# Side-chain swaps in a minibinder against a PadR-domain protein

The target is the transcription regulator PadR N-terminal domain-containing protein.

Target sequence: MGNSKLYRGSLHTIILKLLEEHGKMYGYEITQKVKEITKGELNITEGALYPALHKLEAEELLDVEIAKVENRLRKYYKLTEKGSIETESKLKELEEYIRNMHTLVNAKWSI

Starting binder: SKEEVKKIMDIKEEEIIKLLEKAERLRKEGLTKENKRKIKIAKAQIDELFRELHVLDEILDELAQ

Co-folded model of the target and the binder:
């Protein structure tokens, strides 16, 4: 298990980004997509995922859809309109943070 | 066996359907404070059943290998 402190602070944003990009997904798909995108370096456990999904749903950022797929019930998550707006805001904040850190790391210091 | 796992999954899906019907009936009665609480409990039970179904899905996948 890697250092989860930074990772925990980003989990909600990761979930929102995946749903924005891929549309509705069920929890297993979310864990697999994160693992795929990060080439196995970020492994979201179910113990972390489902509380995060529940919190995002309670904040009205996600909707839930229960549907029958291949004769089995699936619980899908998708962004609400509020969730889409929040996702855009959070991604802009993250991009600015990344840009600032990139600048800092590559900065040349002058007297 | 695969057949036993599938039967357990069927039972849990039937429980989910019953809880969904209960929640819908409560919504039709009116969203009193008590009915909102009962719906919240039913939703938590549904979430637990989906987590159990996910574990059973993993078992089925392993049995297929």
């Amino acid at each position: 298990m890697g250092n989860s402190k930074l990772y925990r602070g980003s989990l909600h944003t990761i979930i929102l980004k995946l749903l924005e990009e891929h549309g509705k997904m069920y929890g297993y798909e979310i864990t697999q997509k994160v693992k795929e995108i990060t080439k196995g370096e970020l492994n979201i456990t179910e113990g972390a995922l489902y509380p995060a999904l529940h919190k995002l749903e309670a904040e009205e950022l996600l909707d839930v859809e229960i549907a029958k797929v291949e004769n089995r019930l699936r619980k899908y998550y998708k962004l609400t309109e509020k969730g889409s707006i929040e996702t855009e805001s959070k991604l802009k904040e993250l991009e600015e943070y990344i840009r600032n850190m990139h600048t800092l790391v590559n900065a040349k210091w002058s007297i | 066996s695969k057949e036993e796992v599938k039967k357990i999954m069927d039972i849990k899906e039937e429980e989910i359907i019953k809880l969904l019907e209960k929640a819908e009936r409560l919504r039709k009665e009116g969203l009193t404070k008590e009915n909102k609480r009962k719906i919240k409990i039913a939703k938590a039970q549904i979430d637990e059943l989906f987590r159990e179904l996910h574990v059973l899905d993993e078992i089925l996948d392993e049995l297929a290998q």

Nothing here is measured in a lab: the structures are computed, and each effect is called from a prediction of the interface.

## Trial 1: D10E and E13M

With D10E and E13M, the binder is predicted to bind far more weakly than the starting design, our first template. Both original acids sit on binder helix 1 and form salt bridges with R72, on a target strand. Binder E13 also lies against target R72 and L73 and hydrogen-bonds to the L73 backbone.

Methionine removes one charge, while glutamate puts the other on a longer side chain. That plausibly spoils the hold on the arginine, but the variant has no reliable docked structure, and neither swap can be blamed alone.

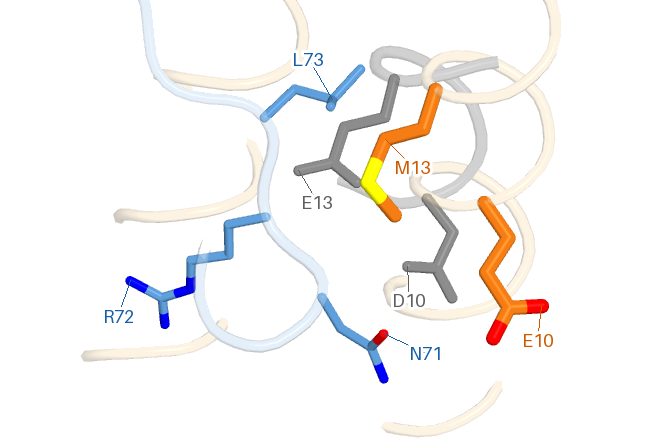
Binder swaps E13M and D10E beside target N71, R72 and L73, with old side chains gray, new ones orange and target residues blue. Each close-up shows one of several predicted models, with close polar atoms joined by dashes; the text follows the consensus of the predictions, so the two can differ.

## Trial 2: M9F, F50V and D57L

M9F, F50V and D57L likely make this a much looser binder than the template. In the template, binder M9 rests on target R72. On binder helix 2, F50 nestles against target strand residues I66, L73, R74 and K75, and D57 pairs with target R74.

Valine cannot cover the area of a phenyl ring, leucine cannot form a salt bridge, and phenylalanine is bulkier and stiffer than methionine. Any of these could explain why the variant finds no convincing placement.

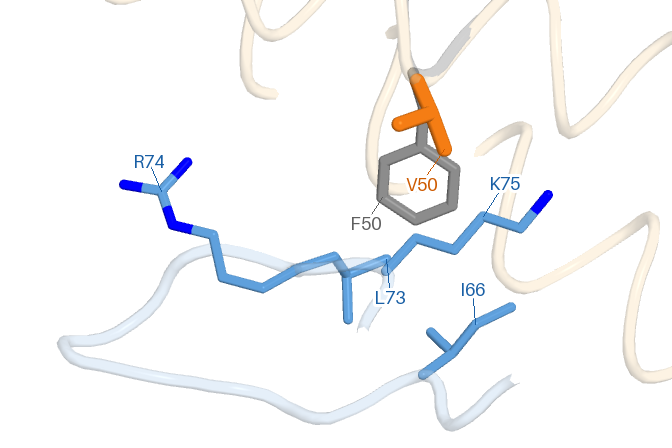
Binder F50V, laid onto the earlier design's pose, with target I66, L73, R74 and K75.

## Trial 3: D10W, E13Y and F50Q

With D10W, E13Y and F50Q, predicted binding deteriorates sharply versus the template. Both binder acids facing target R72 become large neutral aromatics, and the ring covering target I66 and L73 becomes a polar amide. The binding mode is uncertain, but the result suggests that new aromatics near the arginine do not make up for the lost charge pairing and hydrophobic cover.

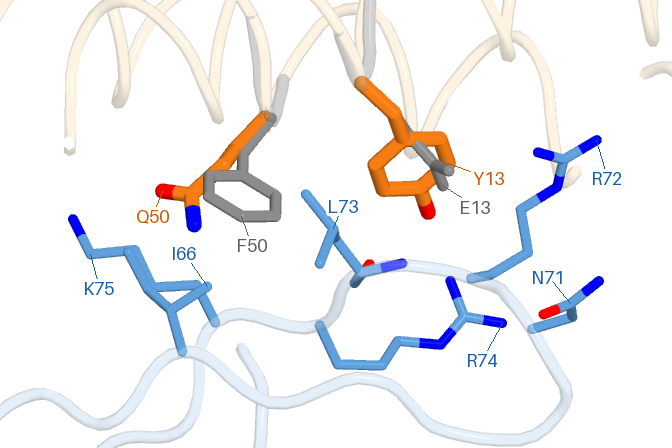
Binder E13Y and F50Q, laid onto the earlier design's pose, with target I66 and N71 through K75.

## Trial 4: K6F and L20K

Given K6F and L20K, modelled binding stays about level. Binder position 6 only grazes target R72 with either side chain. Binder K20 keeps the contact that L20 makes with target I66, presumably because lysine's methylene chain can stand in for leucine. Elsewhere, binder I16 picks up target I66, while binder D57 loses its salt bridge to target R74. Neither swap is kept.

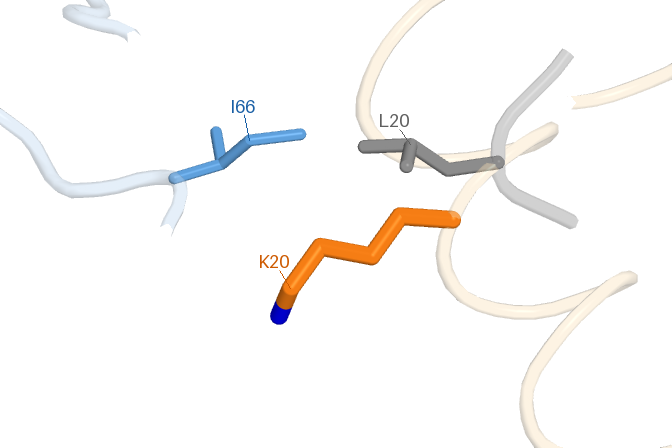
Binder L20K next to target I66.

## Trial 5: E13D and R51M

Once E13D and R51M are in the sequence, affinity is expected to be much higher. The shorter binder D13 keeps the salt bridge to target R72 and the contact with L73, though it gives up packing against R72 and the backbone hydrogen bond. On helix 2, binder M51 settles against Y50, on a target helix, which R51 only brushes.

Binder I17 now meets target L73, and binder H54 gains contact with target T31 and a hydrogen bond to target Y50. Both helices seem to seat more closely, though this trial cannot say which swap is responsible. The variant becomes the template.

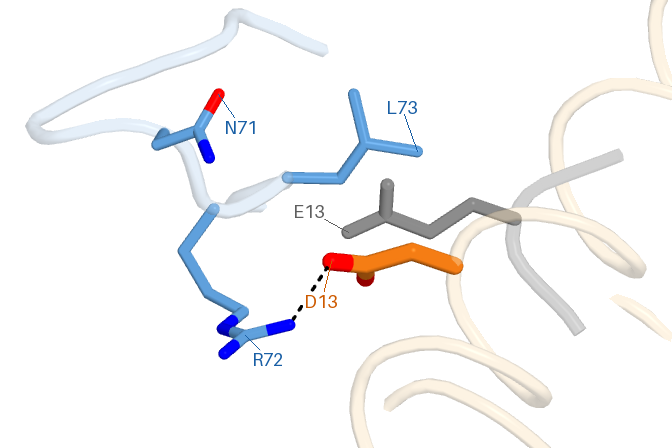
Binder E13D with target N71, R72 and L73.

## Trial 6: K7R and D61A

Introduced into the template, K7R and D61A produce no real change in predicted binding. Binder position 7 makes no lasting contact with the target either way. Binder D61 hydrogen-bonds to target Y28, whereas alanine only skims that ring. The bond looks dispensable, perhaps because water can satisfy the same groups. The template stays as it is.

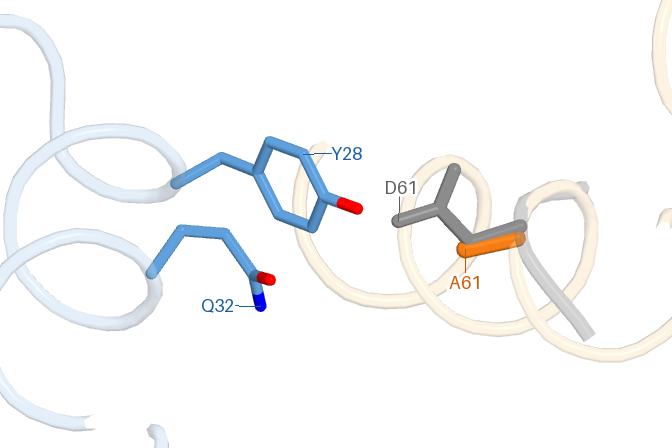
Binder D61A near target Y28 and Q32.

## Trial 7: D10W and I16W

Carrying D10W and I16W, the binder is predicted to bind far more weakly than the template. Binder D10 supplies a salt bridge to target R72, and binder I16 fits against target L73. Tryptophan removes the charge at one site and may be too large for the other. With no dependable model of this complex, both explanations remain inferences.

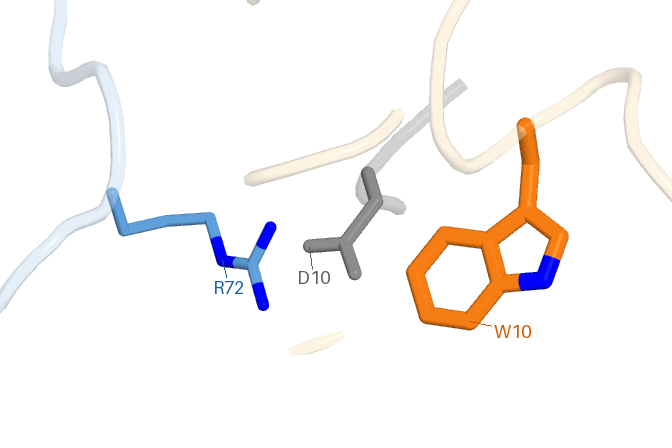
Binder D10W, laid onto the earlier design's pose, with target R72.

## Trial 8: H54L and E58I

H54L and E58I likely make the binder much looser than the template. Binder H54 sits among target helix residues G27, Y28, T31, E46 and Y50, hydrogen-bonding to the last. Leucine reaches only Y28 and E46 and cannot make that bond.

Binder E58 leans on target Y28 but lies near the like charge of target E46. Isoleucine removes that repulsion, yet hardly reaches either residue. Binder D61 gains packing against target Y28, evidently too little to compensate. Losing the histidine's contacts is a plausible cause, although the two swaps are not separated.

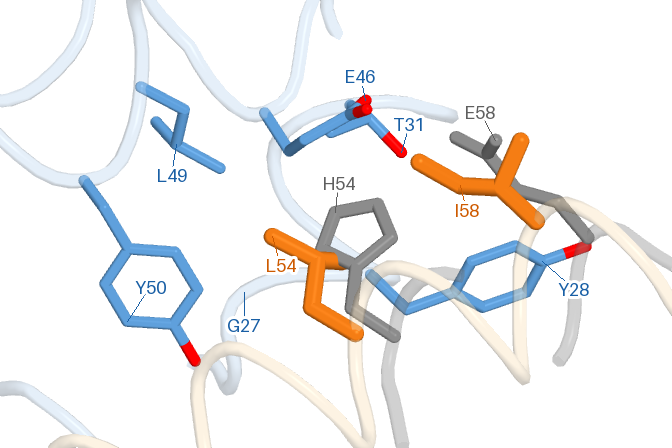
Binder H54L and E58I among target G27, Y28, T31, E46, L49 and Y50.

## Trial 9: I46T, F50M and E58Q

With I46T, F50M and E58Q, computed binding falls far below the template's. In the template, binder I46 is at the edge of target I66, binder F50 covers the strand patch, and binder E58 rests on target Y28.

Methionine is hydrophobic but lacks a flat, rigid face, so the patch may need shape as well as greasiness. Threonine is also a poorer helix former. Any relief from neutralizing the charge near target E46 is insufficient, and the variant cannot be placed with confidence.

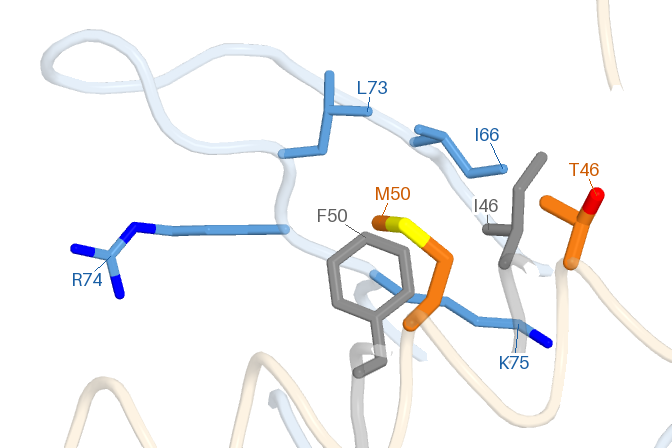
Binder F50M and I46T with target I66, L73, R74 and K75.

## Trial 10: E4M and M51R

Given E4M and M51R, predicted binding rises. The restored binder R51 keeps methionine's contact with target Y50 and adds a salt bridge to target E46, a double role that suits arginine's long stem and charged tip. Binder H54 also gains a hydrogen bond to the backbone of target Y28.

Binder position 4 stays clear of the target, so the contacts point to the arginine, though E4M may contribute indirectly. Both swaps enter the template. Since binder M51 proves unnecessary here, E13D looks the likelier source of the gain in trial 5.

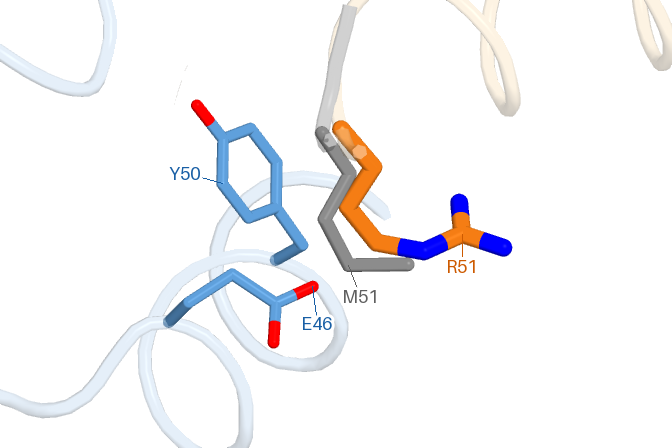
Binder M51R with target E46 and Y50.

## Trial 11: D13S, V55R and D61L

Once D13S, V55R and D61L are in place, expected affinity is far lower. Serine cannot reproduce the salt bridge from binder D13 to target R72. Binder V55 touches target E46, so arginine there sounds attractive, but no trustworthy structure emerges to show a pairing. Leucine forfeits the hydrogen bond from binder D61 to target Y28. Trial 6 tolerates that last loss, so suspicion falls more on the missing acid or the added bulk.

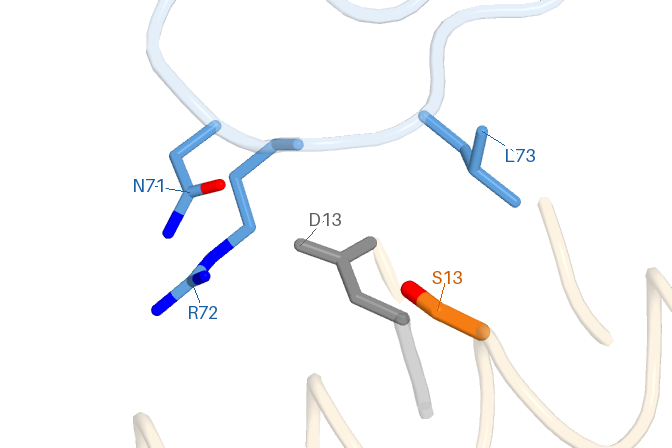
Binder D13S beside target N71, R72 and L73.

## Trial 12: K6R and I17E

Added to the template, K6R and I17E produce essentially no net change in modelled binding. Binder position 6 remains on the fringe of target R72. Binder E17 preserves isoleucine's contact with target L73 and adds a salt bridge to target K68. The cost of stripping water from a carboxylate beside a leucine may cancel the benefit of that pair. Neither swap is carried forward.

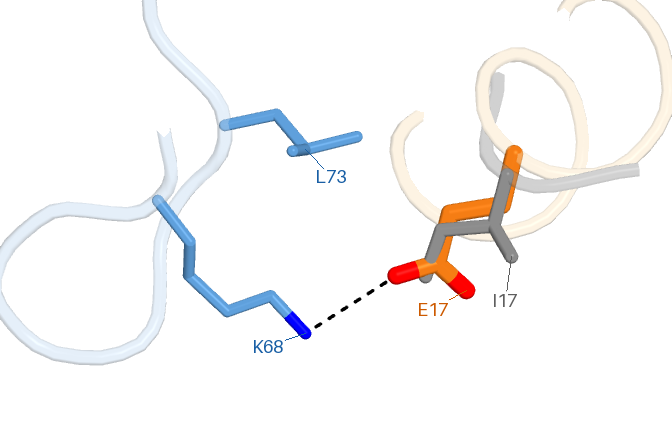
Binder I17E with target K68 and L73.

## Trial 13: K2M, L56D and D61A

With K2M, L56D and D61A, the binder is predicted to bind more strongly than the template. Binder positions 2 and 56 have no consistent target contact before or after, and binder A61 gives up the hydrogen bond to target Y28. The contacts do not explain this gain. All three swaps join the template.

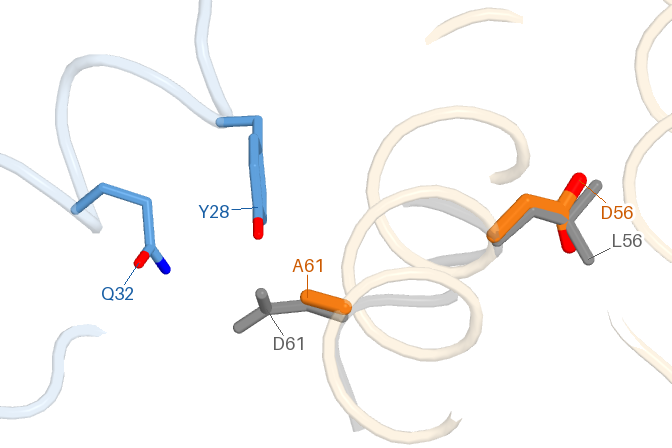
Binder D61A and L56D, with target Y28 and Q32.

## Trial 14: F50W and E58K

F50W and E58K likely give a far looser binder than the template. Binder W50 still meets target L73, R74 and K75 but loses I66. Binder K58 keeps the contact with target Y28 and adds packing and a salt bridge to target E46.

Meanwhile, binder D47 comes against the target's own H54, and binder H54 loses its hydrogen bond to the target Y28 backbone. The larger ring may shift helix 2, although the lysine could also be involved. A new salt bridge does not guarantee a better prediction.

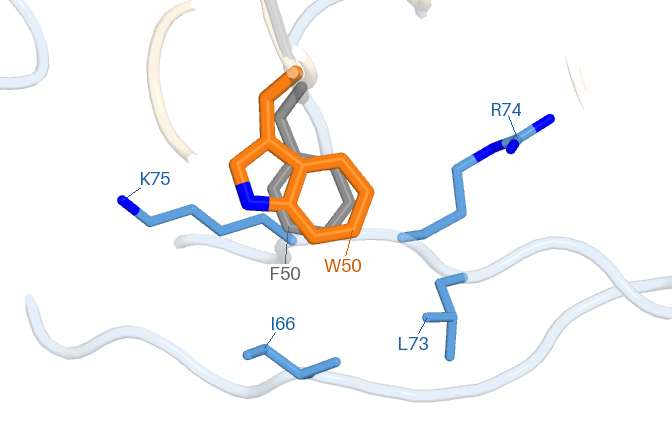
Binder F50W against target I66, L73, R74 and K75.

## Trial 15: K6I and F50Q

With K6I and F50Q, predicted binding deteriorates severely versus the template, and no clear binding mode remains. Binder K6 scarcely reaches target R72, and variants with phenylalanine or arginine there hold level. That makes F50Q the stronger suspect: a polar amide is a poor partner for target I66, L73 and the aliphatic parts of R74 and K75.

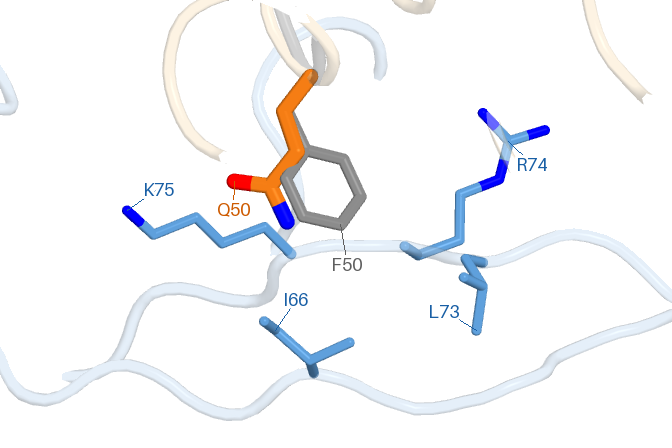
Binder F50Q, laid onto the earlier design's pose, with target I66, L73, R74 and K75.

## Trial 16: L20M, F50V and E58Y

Given L20M, F50V and E58Y, computed binding drops. Binder M20 retains leucine's contact with target I66. Binder V50 touches target Y50 and K75 but lets go of I66, L73 and R74, and binder Y58 only grazes target Y28, where glutamate rests against it. Binder D47 again meets target H54. Valine seems too small to span the strand patch, though E58Y may share the blame. The template is unchanged.

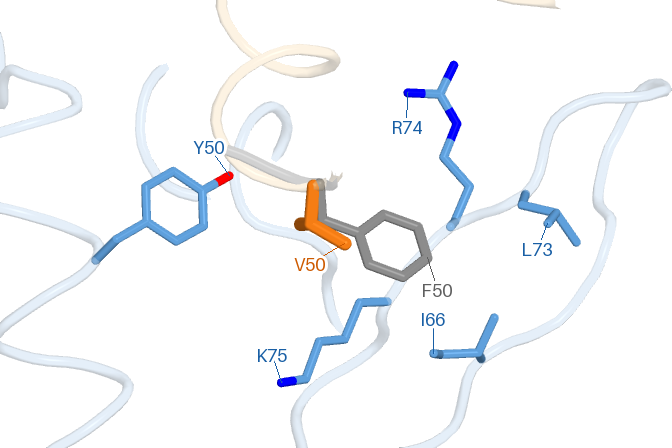
Binder F50V with target Y50, I66, L73, R74 and K75.

## What this target wants

The best design comes from trial 13. It carries K2M, E4M, E13D, L56D and D61A, has a confidently modelled interface, and is predicted to bind far better than the start.

Final binder: SMEMVKKIMDIKDEEIIKLLEKAERLRKEGLTKENKRKIKIAKAQIDELFRELHVDDEILAELAQ

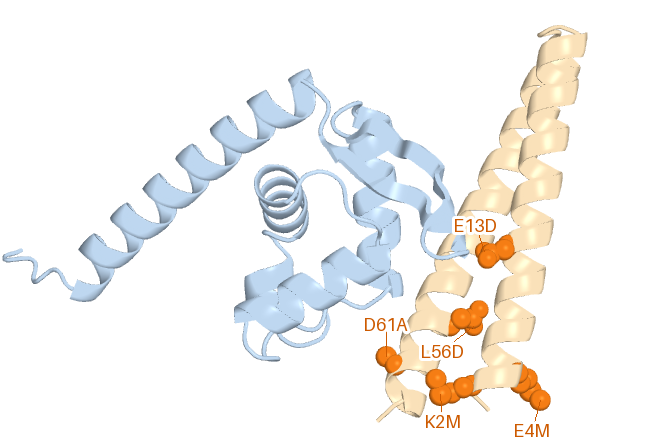
The whole final complex, with the target pale blue, the binder pale orange and side chains that differ from the start as orange spheres.

Along the target strands, the predictions favor a hydrophobic center flanked by acids. Binder F50 covers target I66 and L73 through K75, supported by binder I16, I17 and L20. Every variant with valine, glutamine, methionine or tryptophan at binder position 50 fares worse, though always alongside other swaps. Binder D10 and D13 pair with target R72, which binder M9 also touches, while binder D47 and D57 pair with target K75 and R74, respectively.

Against the target helices, the favored arrangement has histidine at binder position 54, hydrogen-bonding to target Y50 and the Y28 backbone, and arginine at binder position 51, reaching target E46 and Y50. Binder V55 and E58 complete the packing against target E46 and Y28.

The predictions leave room at binder positions 6, 7 and 61, and tolerate E17 or K20, which preserve the packing there. They argue against removing the acids facing target R72, crowding that site with large aromatics, or replacing binder F50 or H54. Swapping binder E58 to ease its repulsion with target E46 never pays off in the combinations tried.